The target was a squalene/phytoene synthase family protein from Novosphingopyxis, and the binder was an 84-residue minibinder.

Target sequence, possibly one domain of the full protein: MTPPDDAKPWEALALTAALPQDRELLDLLLELDRRLARIVDTSSEAMLGQIRLAWWRDVLQSNDPPKGEPLIARIQQAEARIAWAIKPAMQRMVDGWEARLLTPEEPDAFARERGEGLFTGFAGPDAPDGLEAAGRVWSLAEVGQTSADFDMAETRSWPRRLRPLSLLLLAAQSEGRFAGLRLSWHGLTGR

Starting binder sequence: DEDEDEDEEDEEDRILRKVRIVLVIIVIILFILDDEDEDDEEDREFLIRILERGLRQFEELMEKLSDDQKESVNAMTDVLFYYL

A model of the two together, with the target as the first chain:
Amino acid sequence: MTPPDDAKPWEALALTAALPQDRELLDLLLELDRRLARIVDTSSEAMLGQIRLAWWRDVLQSNDPPKGEPLIARIQQAEARIAWAIKPAMQRMVDGWEARLLTPEEPDAFARERGEGLFTGFAGPDAPDGLEAAGRVWSLAEVGQTSADFDMAETRSWPRRLRPLSLLLLAAQSEGRFAGLRLSWHGLTGR
Amino acid sequence: DEDEDEDEEDEEDRILRKVRIVLVIIVIILFILDDEDEDDEEDREFLIRILERGLRQFEELMEKLSDDQKESVNAMTDVLFYYL
Repeated sequence: MTPPDDAKPWEALALTAALPQDRELLDLLLELDRRLARIVDTSSEAMLGQIRLAWWRDVLQSNDPPKGEPLIARIQQAEARIAWAIKPAMQRMVDGWEARLLTPEEPDAFARERGEGLFTGFAGPDAPDGLEAAGRVWSLAEVGQTSADFDMAETRSWPRRLRPLSLLLLAAQSEGRFAGLRLSWHGLTGR
Repeated sequence: DEDEDEDEEDEEDRILRKVRIVLVIIVIILFILDDEDEDDEEDREFLIRILERGLRQFEELMEKLSDDQKESVNAMTDVLFYYL
């Protein structure tokens, strides 16, 4: 009954806001993101981090990935069920975290590859105009980097299916004691 | 704008909506009670009584929810109190 140890409260909220058929995909993307972040955050040397990231890249490209990694097994099952390609988006997420590891002073590649990757991987064919920009803002804001704010009014036109992404974006841009109320309101109403 | 969903799941959706509304009301009361400019003791005691009633109602409604619904409300609770 306990949430995953590393999940942030707004990530759990986003998961419960997902349509039932989308929940596993969202959890896979968020779990992969957390694992890649941990590699970057805990590697004492960039080369060790690169080796660990390269492993994920290789596994995500493989037609016969190694057994024994439960996340990979879940990704394989989801790939068979989902109508669009999710592994290319996951490979972009690896590329984004690698850019943060190697060139943290140049955040655009991190924002583009990680942020657009995660957002478009979830949205698939439903990606509205502005989704990629939202992903880039989310990516930078989520790790505490200053960027131009994304106007949340633009998310009012997004299909309900994408509410988890607008929740993640809002959480990344939110501060202060009223943020929880705002997140709850957005989750319930889309406003 | 959610009328179609409400029609399809009226009973369970209504309980879930009530729990969420009660939870938000609880948090709003907590914000008001934290306001240092409020110095009317009768108003504070009134709000505390409403808070206690809300907490009892929240507990009663939670017991009617499925495990998945409880998880959803718990996620909302965690977000609300994380920022509180």

Every structure described here was a computed model, and each variant was judged by scoring its modelled complex rather than by a binding measurement, so whether any of these designs truly binds remains unknown.

The first variant placed tryptophan in place of Phe31 and glutamate in place of Asp68. Phe31, on the binder's first helix, lay against Arg177, Phe178 and Leu181 of the target, whereas Asp68, on the third helix, had no steady contact with it. The variant was predicted to bind better than the starting design, and both substitutions were carried forward. Trp31 kept all three of the neighbours of Phe31, and the binder's Asp35 gained a salt bridge with the target's Arg177. The larger aromatic surface of tryptophan probably suited this mixed patch, although the two substitutions were not separated.

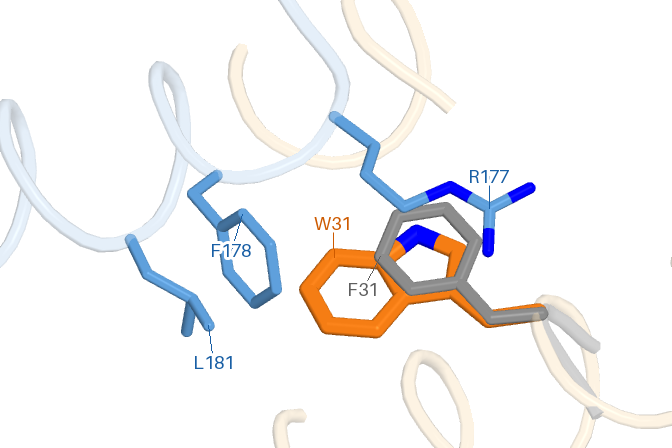
Close-up of tryptophan in place of Phe31, with the old side chain in gray, the new one in orange and the target's Arg177, Phe178 and Leu181 in blue. In every panel, a dashed line is a polar contact in that particular model; the description keeps to bonds found in a majority of the models.

The next variant carried phenylalanine in place of Tyr83. This residue, near the end of the third helix, sat among the target's Trp10, Ala179, Gly180 and Leu183. Predicted binding was about the same as that of the best design so far, which was therefore kept with Tyr83. Phe83 touched the same four residues. The only chemical difference was the loss of a hydroxyl group, which suggests that the aromatic ring, not the hydroxyl, did most of the work here.

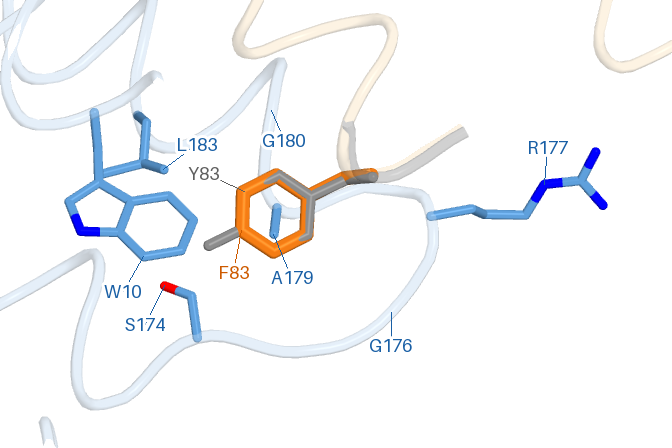
Close-up of phenylalanine in place of Tyr83, with target residues including Trp10, Ala179, Gly180 and Leu183.

The same change at Tyr83 was then combined with glutamine in place of Arg20 and threonine in place of Glu71. Arg20, on the first helix, lay along the target's Leu188; Glu71, on the third, rested on the target's Thr16 and formed a salt bridge with its Arg23. This variant was predicted to bind more weakly than the best design so far and was not adopted. Gln20 and Thr71 kept only marginal contact with Leu188 and Thr16, while Phe83 held its place. The binder's Glu68 took up a salt bridge with Arg23, but the one between the binder's Asp34 and the target's Arg177 disappeared. Since Phe83 alone had made little difference, the loss probably arose from the other two positions, where shorter or uncharged side chains gave up contact.

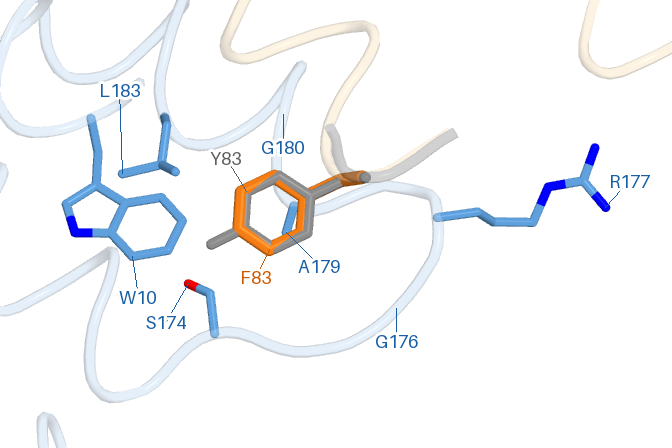
Close-up of phenylalanine in place of Tyr83 in the variant also changed at Arg20 and Glu71, with target residues including Trp10, Ala179, Gly180 and Leu183.

Another variant paired phenylalanine in place of Tyr83 with histidine in place of Asp13, a residue of the first helix that had no steady contact with the target. The predicted effect was neutral, and neither substitution was retained. His13 made no steady contact either, and Phe83 again kept the neighbours of Tyr83. A change at a position away from the target would be expected to matter little, which fits this result.

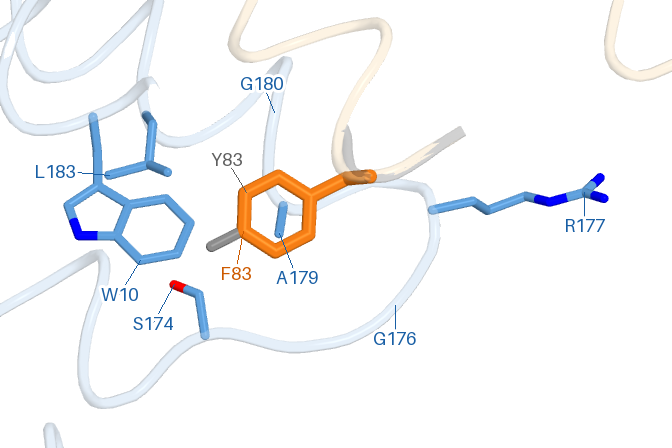
Close-up of phenylalanine in place of Tyr83 in the variant also changed at Asp13, with target residues including Trp10, Ala179, Gly180 and Leu183.

Glutamine in place of Leu80 was tested as a single substitution. Leu80, on the third helix, lay against Gly180 and Leu181 of the target. The variant was predicted to bind far worse than the best design so far, which stayed unchanged. Its predicted complex was too uncertain for new contacts to be read. The likely reason is polarity: glutamine is similar in length to leucine but poorly matched to a greasy neighbour such as Leu181.

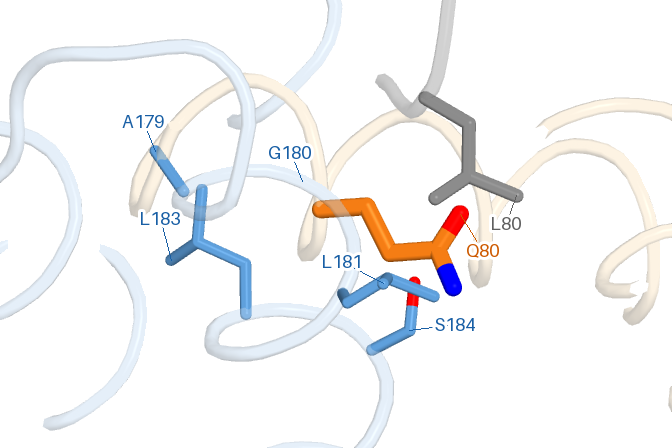
Close-up of glutamine in place of Leu80, the variant laid onto the earlier design's pose, with target residues including Gly180, Leu181 and Leu183.

Phenylalanine in place of Arg20 was also tested alone. Arg20 touched only Leu188 of the target. Predicted affinity was essentially unchanged, and Arg20 was kept. Yet the contacts shifted considerably. Phe20 reached Ser184 and Trp185 as well as Leu188, the binder's Leu16 and Met76 also came to rest on Leu188, and the binder's Glu68 paired with the target's Arg23. Against this, the salt bridge between the binder's Asp34 and the target's Arg177 was lost. That loss may have offset the added hydrophobic contact, but the contacts alone do not settle the matter.

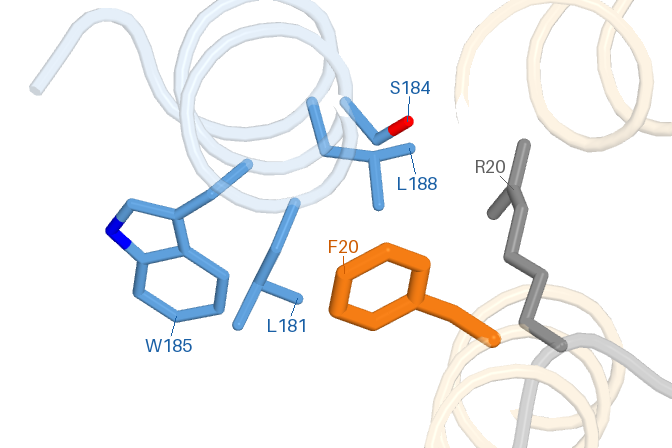
Close-up of phenylalanine in place of Arg20, with the target's Leu181, Ser184, Trp185 and Leu188.

Three positions on the third helix changed together in the next variant: valine in place of Glu71, methionine in place of Leu80 and asparagine in place of Tyr83. Glu71 contacted the target's Thr16 and Arg23, Leu80 its Gly180 and Leu181, and Tyr83 its Trp10, Ala179, Gly180 and Leu183. The combination was predicted to bind much more weakly than the best design so far and was set aside. No dependable arrangement emerged from the prediction, so no replacement contacts can be described. Asparagine's small, polar side chain offers no ring to lie beside Trp10, which may have contributed, but the three substitutions cannot be told apart.

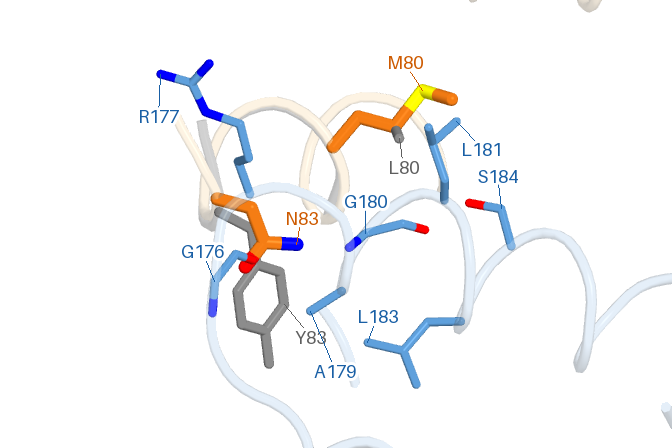
Close-up of asparagine in place of Tyr83 and methionine in place of Leu80, the variant laid onto the earlier design's pose, with target residues including Gly180, Leu181 and Leu183.

Valine in place of Leu80 was then combined with aspartate in place of Glu12. Leu80 lay against the target's Gly180 and Leu181; Glu12, on the first helix, made no steady contact. This variant was expected to have reduced affinity, and the best design so far kept both original residues. Val80 still touched Gly180 and Leu181, but the binder's Val24 and Trp31 no longer reached Leu181. The smaller side chain may have left the packing around Leu181 looser, though the accompanying change at position 12 prevents a firm assignment.

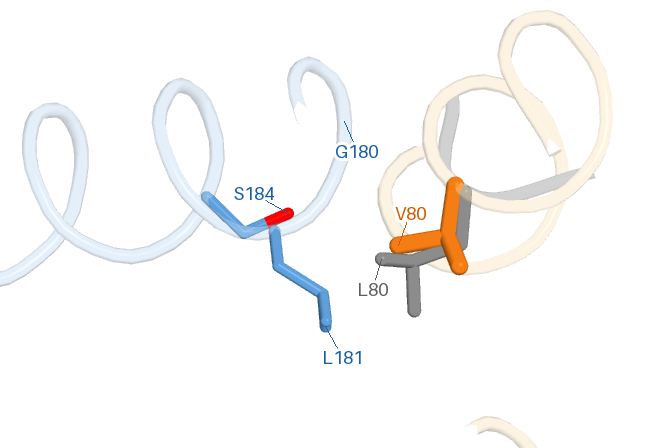
Close-up of valine in place of Leu80 in the variant also changed at Glu12, with the target's Gly180, Leu181 and Ser184.

The following variant had glycine in place of Trp31 and tyrosine in place of Leu80. Trp31 covered the target's Arg177, Phe178 and Leu181, and Leu80 shared Leu181 while also touching Gly180. Predicted binding was far weaker than that of the best design so far, and neither substitution was kept. The modelled pose was not reliable enough to show what the new residues touched. Glycine has no side chain with which to replace the indole, a probable part of the cause, but the contribution of Tyr80 remains unresolved.

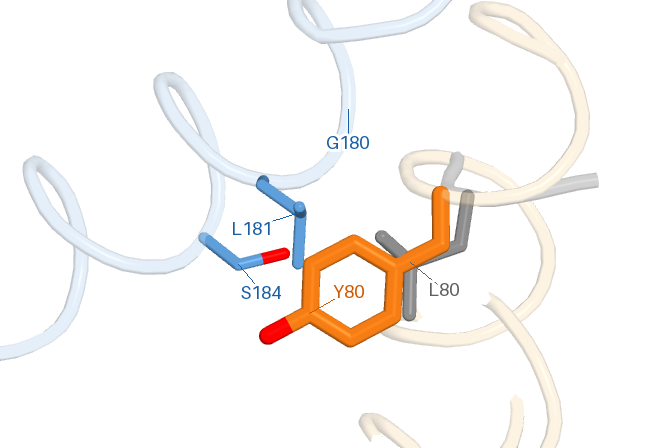
Close-up of tyrosine in place of Leu80, the variant laid onto the earlier design's pose, with the target's Gly180, Leu181 and Ser184.

Valine in place of Leu80 appeared again, this time with glutamine in place of Met76 and glutamate in place of Asp7. Met76, on the third helix, lay against the target's Ser184, Leu80 against its Gly180 and Leu181, and Asp7, on the first helix, had no steady contact. The predicted effect was strongly negative, so the best design so far was unchanged. The model gave no trustworthy interface from which to trace the failure. Replacing hydrophobic Met76 with a polar side chain is a plausible contributor, but the variant does not isolate it.

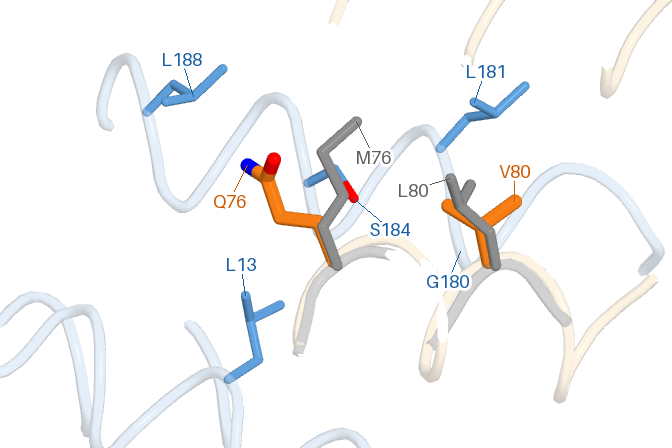
Close-up of valine in place of Leu80 and glutamine in place of Met76, with target residues including Gly180, Leu181, Ser184 and Leu188.

A further triple variant placed glutamine in place of Asp34, serine in place of Leu80 and tryptophan in place of Tyr82. Asp34, on the first helix, formed a salt bridge with the target's Arg177; Leu80 touched Gly180 and Leu181; Tyr82, on the third helix, lay against Pro9 and Trp10. The variant was predicted to bind far worse than the best design so far and was not carried forward. Its interface could not be resolved with confidence. Serine is too small and polar to replace the hydrophobic surface of leucine, and neutral glutamine cannot form the salt bridge, but the share of each change, and whether Trp82 was tolerated, cannot be determined.

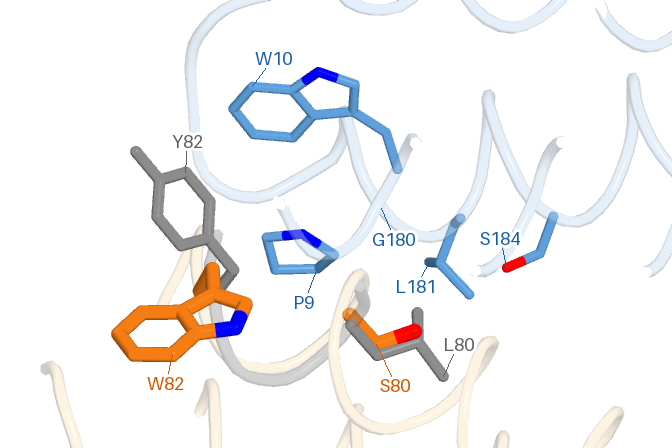
Close-up of tryptophan in place of Tyr82 and serine in place of Leu80, the variant laid onto the earlier design's pose, with target residues including Pro9, Trp10, Gly180 and Leu181.

Tyrosine in place of Arg20 was next tried with tyrosine in place of Val79 and aspartate in place of Tyr83. Arg20 contacted the target's Leu188. Val79, on the third helix, was surrounded by Pro9, Trp10, Leu13, Gly180 and Leu183, and Tyr83 by Trp10, Ala179, Gly180 and Leu183. Predicted binding fell sharply below that of the best design so far, which retained all three original residues. No well-defined complex was obtained. A bulky residue at 79 and a charged one at 83 both fit poorly with these largely hydrophobic surroundings, which may explain the result, though not which change weighed more.

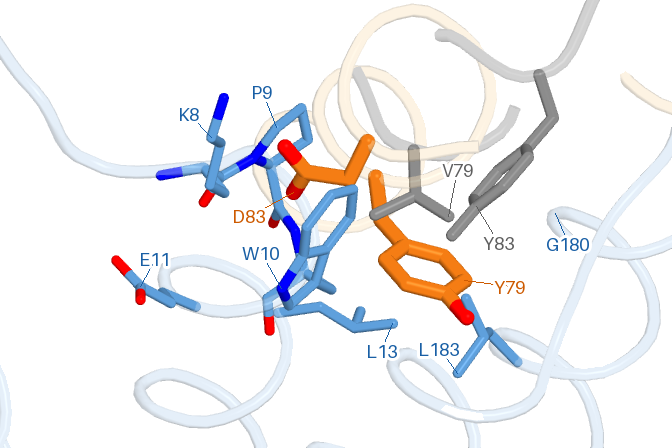
Close-up of aspartate in place of Tyr83 and tyrosine in place of Val79, the variant laid onto the earlier design's pose, with target residues including Pro9, Trp10, Leu13, Gly180 and Leu183.

Tyrosine in place of Arg20 was also combined with proline in place of Glu71 and threonine in place of Ser72. Arg20 lay on the target's Leu188, Glu71 contacted Thr16 and paired with Arg23, and Ser72, also on the third helix, grazed Thr16. This variant was predicted to bind more tightly than the best design so far, and all three substitutions were carried forward. The side chain of Tyr20 formed a hydrogen bond to the backbone of the target's Leu181 and lay against Ser184, Trp185 and Leu188, while the binder's Leu16 and Met76 also reached Leu188. Pro71 and Thr72 made only slight contact with Thr16, and the salt bridges made by Glu71 and Asp34 were gone. The broader contact around Tyr20 probably helped, but the contributions of the three changes were not separated.

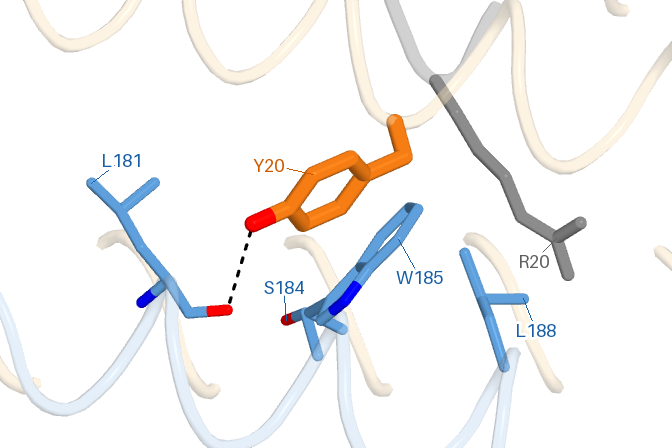
Close-up of tyrosine in place of Arg20, with the target's Leu181, Ser184, Trp185 and Leu188.

From this new best design, one variant carried phenylalanine in place of Tyr20 and arginine in place of Tyr83. Tyr20 held the contacts just described, and Tyr83 remained among Trp10, Ala179, Gly180 and Leu183 of the target. The variant was predicted to bind far worse and was not retained. Phe20 still lay against Ser184, Trp185 and Leu188 but lacked the hydroxyl needed for the hydrogen bond. Arg83 lost all the neighbours of Tyr83 and only brushed Gly176, although the binder's Val79 gained contact with Trp10. A charged side chain is a poor substitute for a ring in this hydrophobic setting, so position 83 was probably important, but the variant changed both sites.

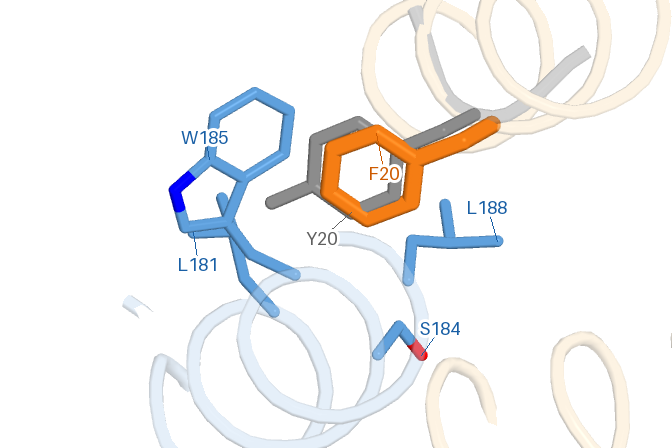
Close-up of phenylalanine in place of Tyr20, with the target's Leu181, Ser184, Trp185 and Leu188.

Alanine in place of Glu45 tested a single position on the second helix, where the glutamate had no steady contact with the target. Predicted binding was about equal to that of the best design so far, and Glu45 was kept. Ala45 made no steady contact, though the binder's Val79 again touched Trp10. The position's distance from the interface is the simplest explanation for the small effect.

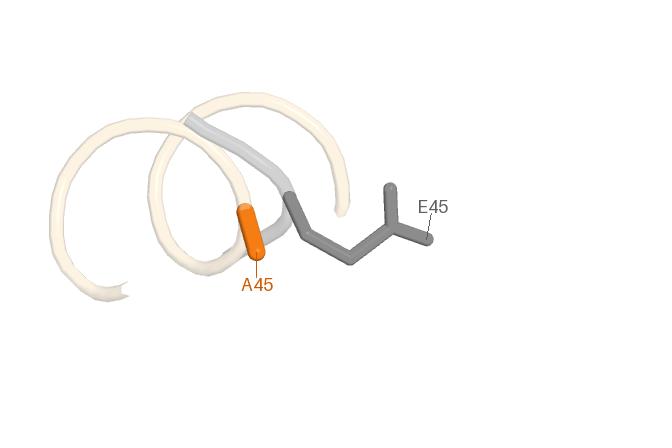
Close-up of alanine in place of Glu45, where no target residue is close enough to be drawn.

Arginine in place of Met76 was another single substitution. In the best design so far, Met76 lay against the target's Ser184 and Leu188. The variant was predicted to bind far more weakly, and Met76 was retained. The predicted interface was too poorly defined to show where Arg76 settled. Introducing positive charge beside hydrophobic Leu188 probably carried a cost that arginine's length could not repay.

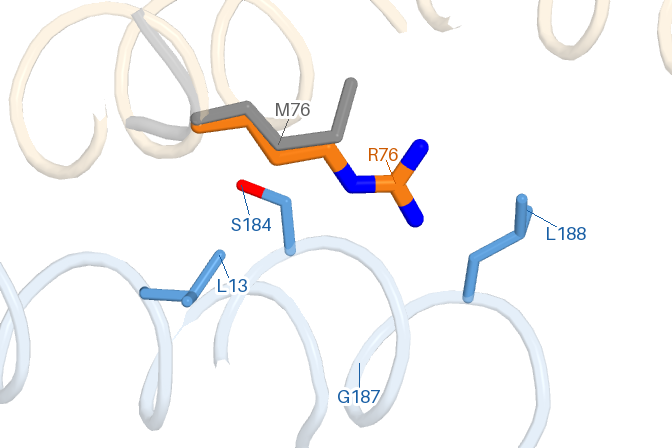
Close-up of arginine in place of Met76, with target residues including Leu13, Ser184 and Leu188.

Serine in place of Met76 was tried alongside asparagine in place of Pro71. Met76 touched Ser184 and Leu188, and Pro71 made slight contact with Thr16. The variant was expected to reduce affinity and was not adopted. Ser76 kept only faint contact with Leu13 and Ser184, and Asn71 still just grazed Thr16. The binder's Tyr20 lost its hydrogen bond to Leu181 and its contacts with Ser184 and Trp185, despite a new salt bridge from the binder's Glu68 to the target's Arg23 and renewed contact between Val79 and Trp10. Serine's short side chain probably left Leu188 less well covered, but Asn71 may also have played a part.

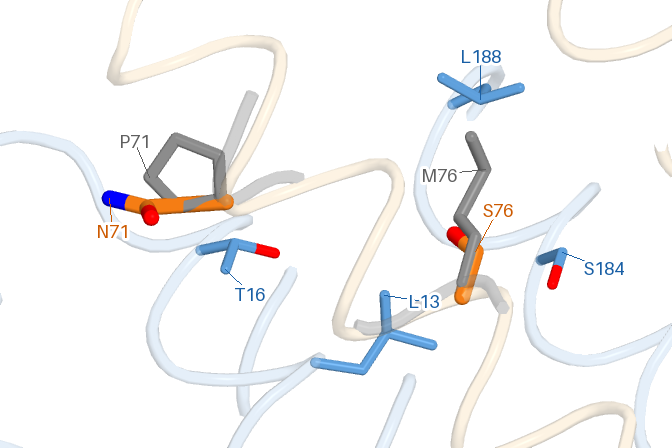
Close-up of serine in place of Met76 and asparagine in place of Pro71, with the target's Leu13, Thr16, Ser184 and Leu188.

Valine in place of Leu80 was then tested on its own in the best design so far, where Leu80 lay against the target's Gly180 and Leu181. Predicted binding was stronger, and the substitution was carried forward. Val80 kept both contacts, while the binder's Tyr20 gained contact with Leu181 and its Val27 with Phe178 and Leu181. The smaller hydrophobic residue may have allowed closer packing around Leu181 in this background. The earlier, weaker result with valine came from a different background and included the change at Glu12, so the two cases are not directly comparable.

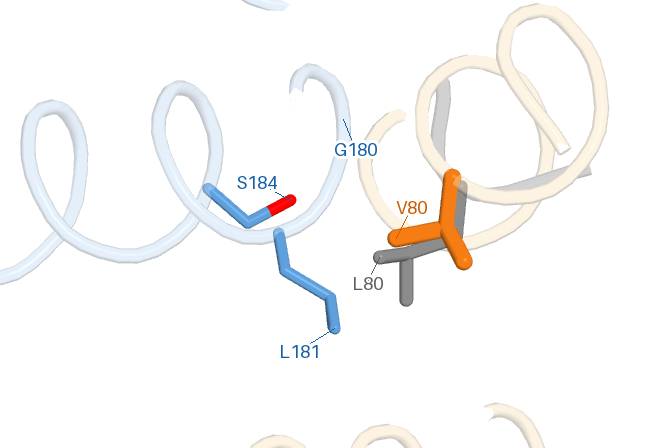
Close-up of valine in place of Leu80, with the target's Gly180, Leu181 and Ser184.

This last variant was the best design overall and was predicted to bind far better than the starting design. It differed from the start by Tyr20, Trp31, Glu68, Pro71, Thr72 and Val80.

Final binder sequence: DEDEDEDEEDEEDRILRKVYIVLVIIVIILWILDDEDEDDEEDREFLIRILERGLRQFEELMEKLSDEQKPTVNAMTDVVFYYL

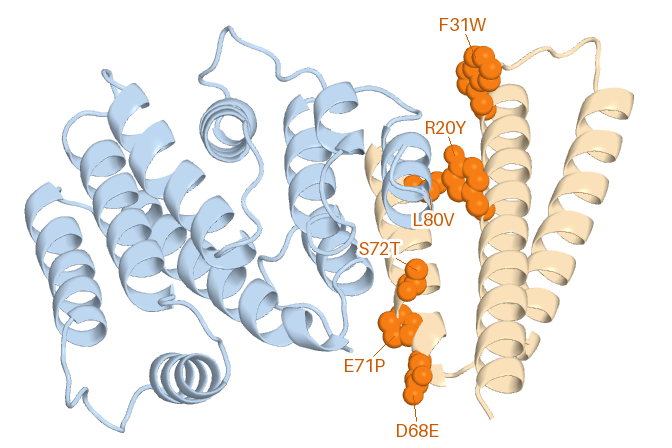
The whole final complex, with the target in pale blue, the binder in pale orange and the side chains that differ from the start shown as orange spheres.

Taken together, the predictions favored a binder that presents two helices, the first and the third, with a largely hydrophobic and aromatic face. On the third helix, position 83 favored an aromatic ring beside the target's Trp10 and Leu183: tyrosine and phenylalanine were nearly interchangeable, whereas asparagine, aspartate and arginine appeared only in much weaker combinations. Position 80 favored a compact hydrophobic residue against Gly180 and Leu181. Glutamine was strongly unfavorable there, and valine's benefit depended on its context. Position 76 favored methionine near Ser184 and Leu188, with arginine clearly unfavorable and shorter or polar replacements doubtful. Val79 and Tyr82 completed the surface facing Pro9 and Trp10, although their replacements were never tested alone.

On the first helix, an aromatic residue at position 20 could cover Ser184, Trp185 and Leu188. Tyrosine could add a hydrogen bond to the backbone of Leu181, but its benefit was seen only in combination. Tryptophan at position 31 suited Arg177 and Phe178, with the same reservation, and the neighbouring acidic residues could pair with Arg177, although a better prediction did not always preserve that salt bridge. The role of position 71 remained uncertain, since proline was accepted in a stronger combination despite the loss of the salt bridge made by glutamate. The predictions therefore advise against placing polar or charged side chains in the hydrophobic centre at positions 76, 80 and 83, and suggest that changes far from the target, such as the one at position 45, offer little gain.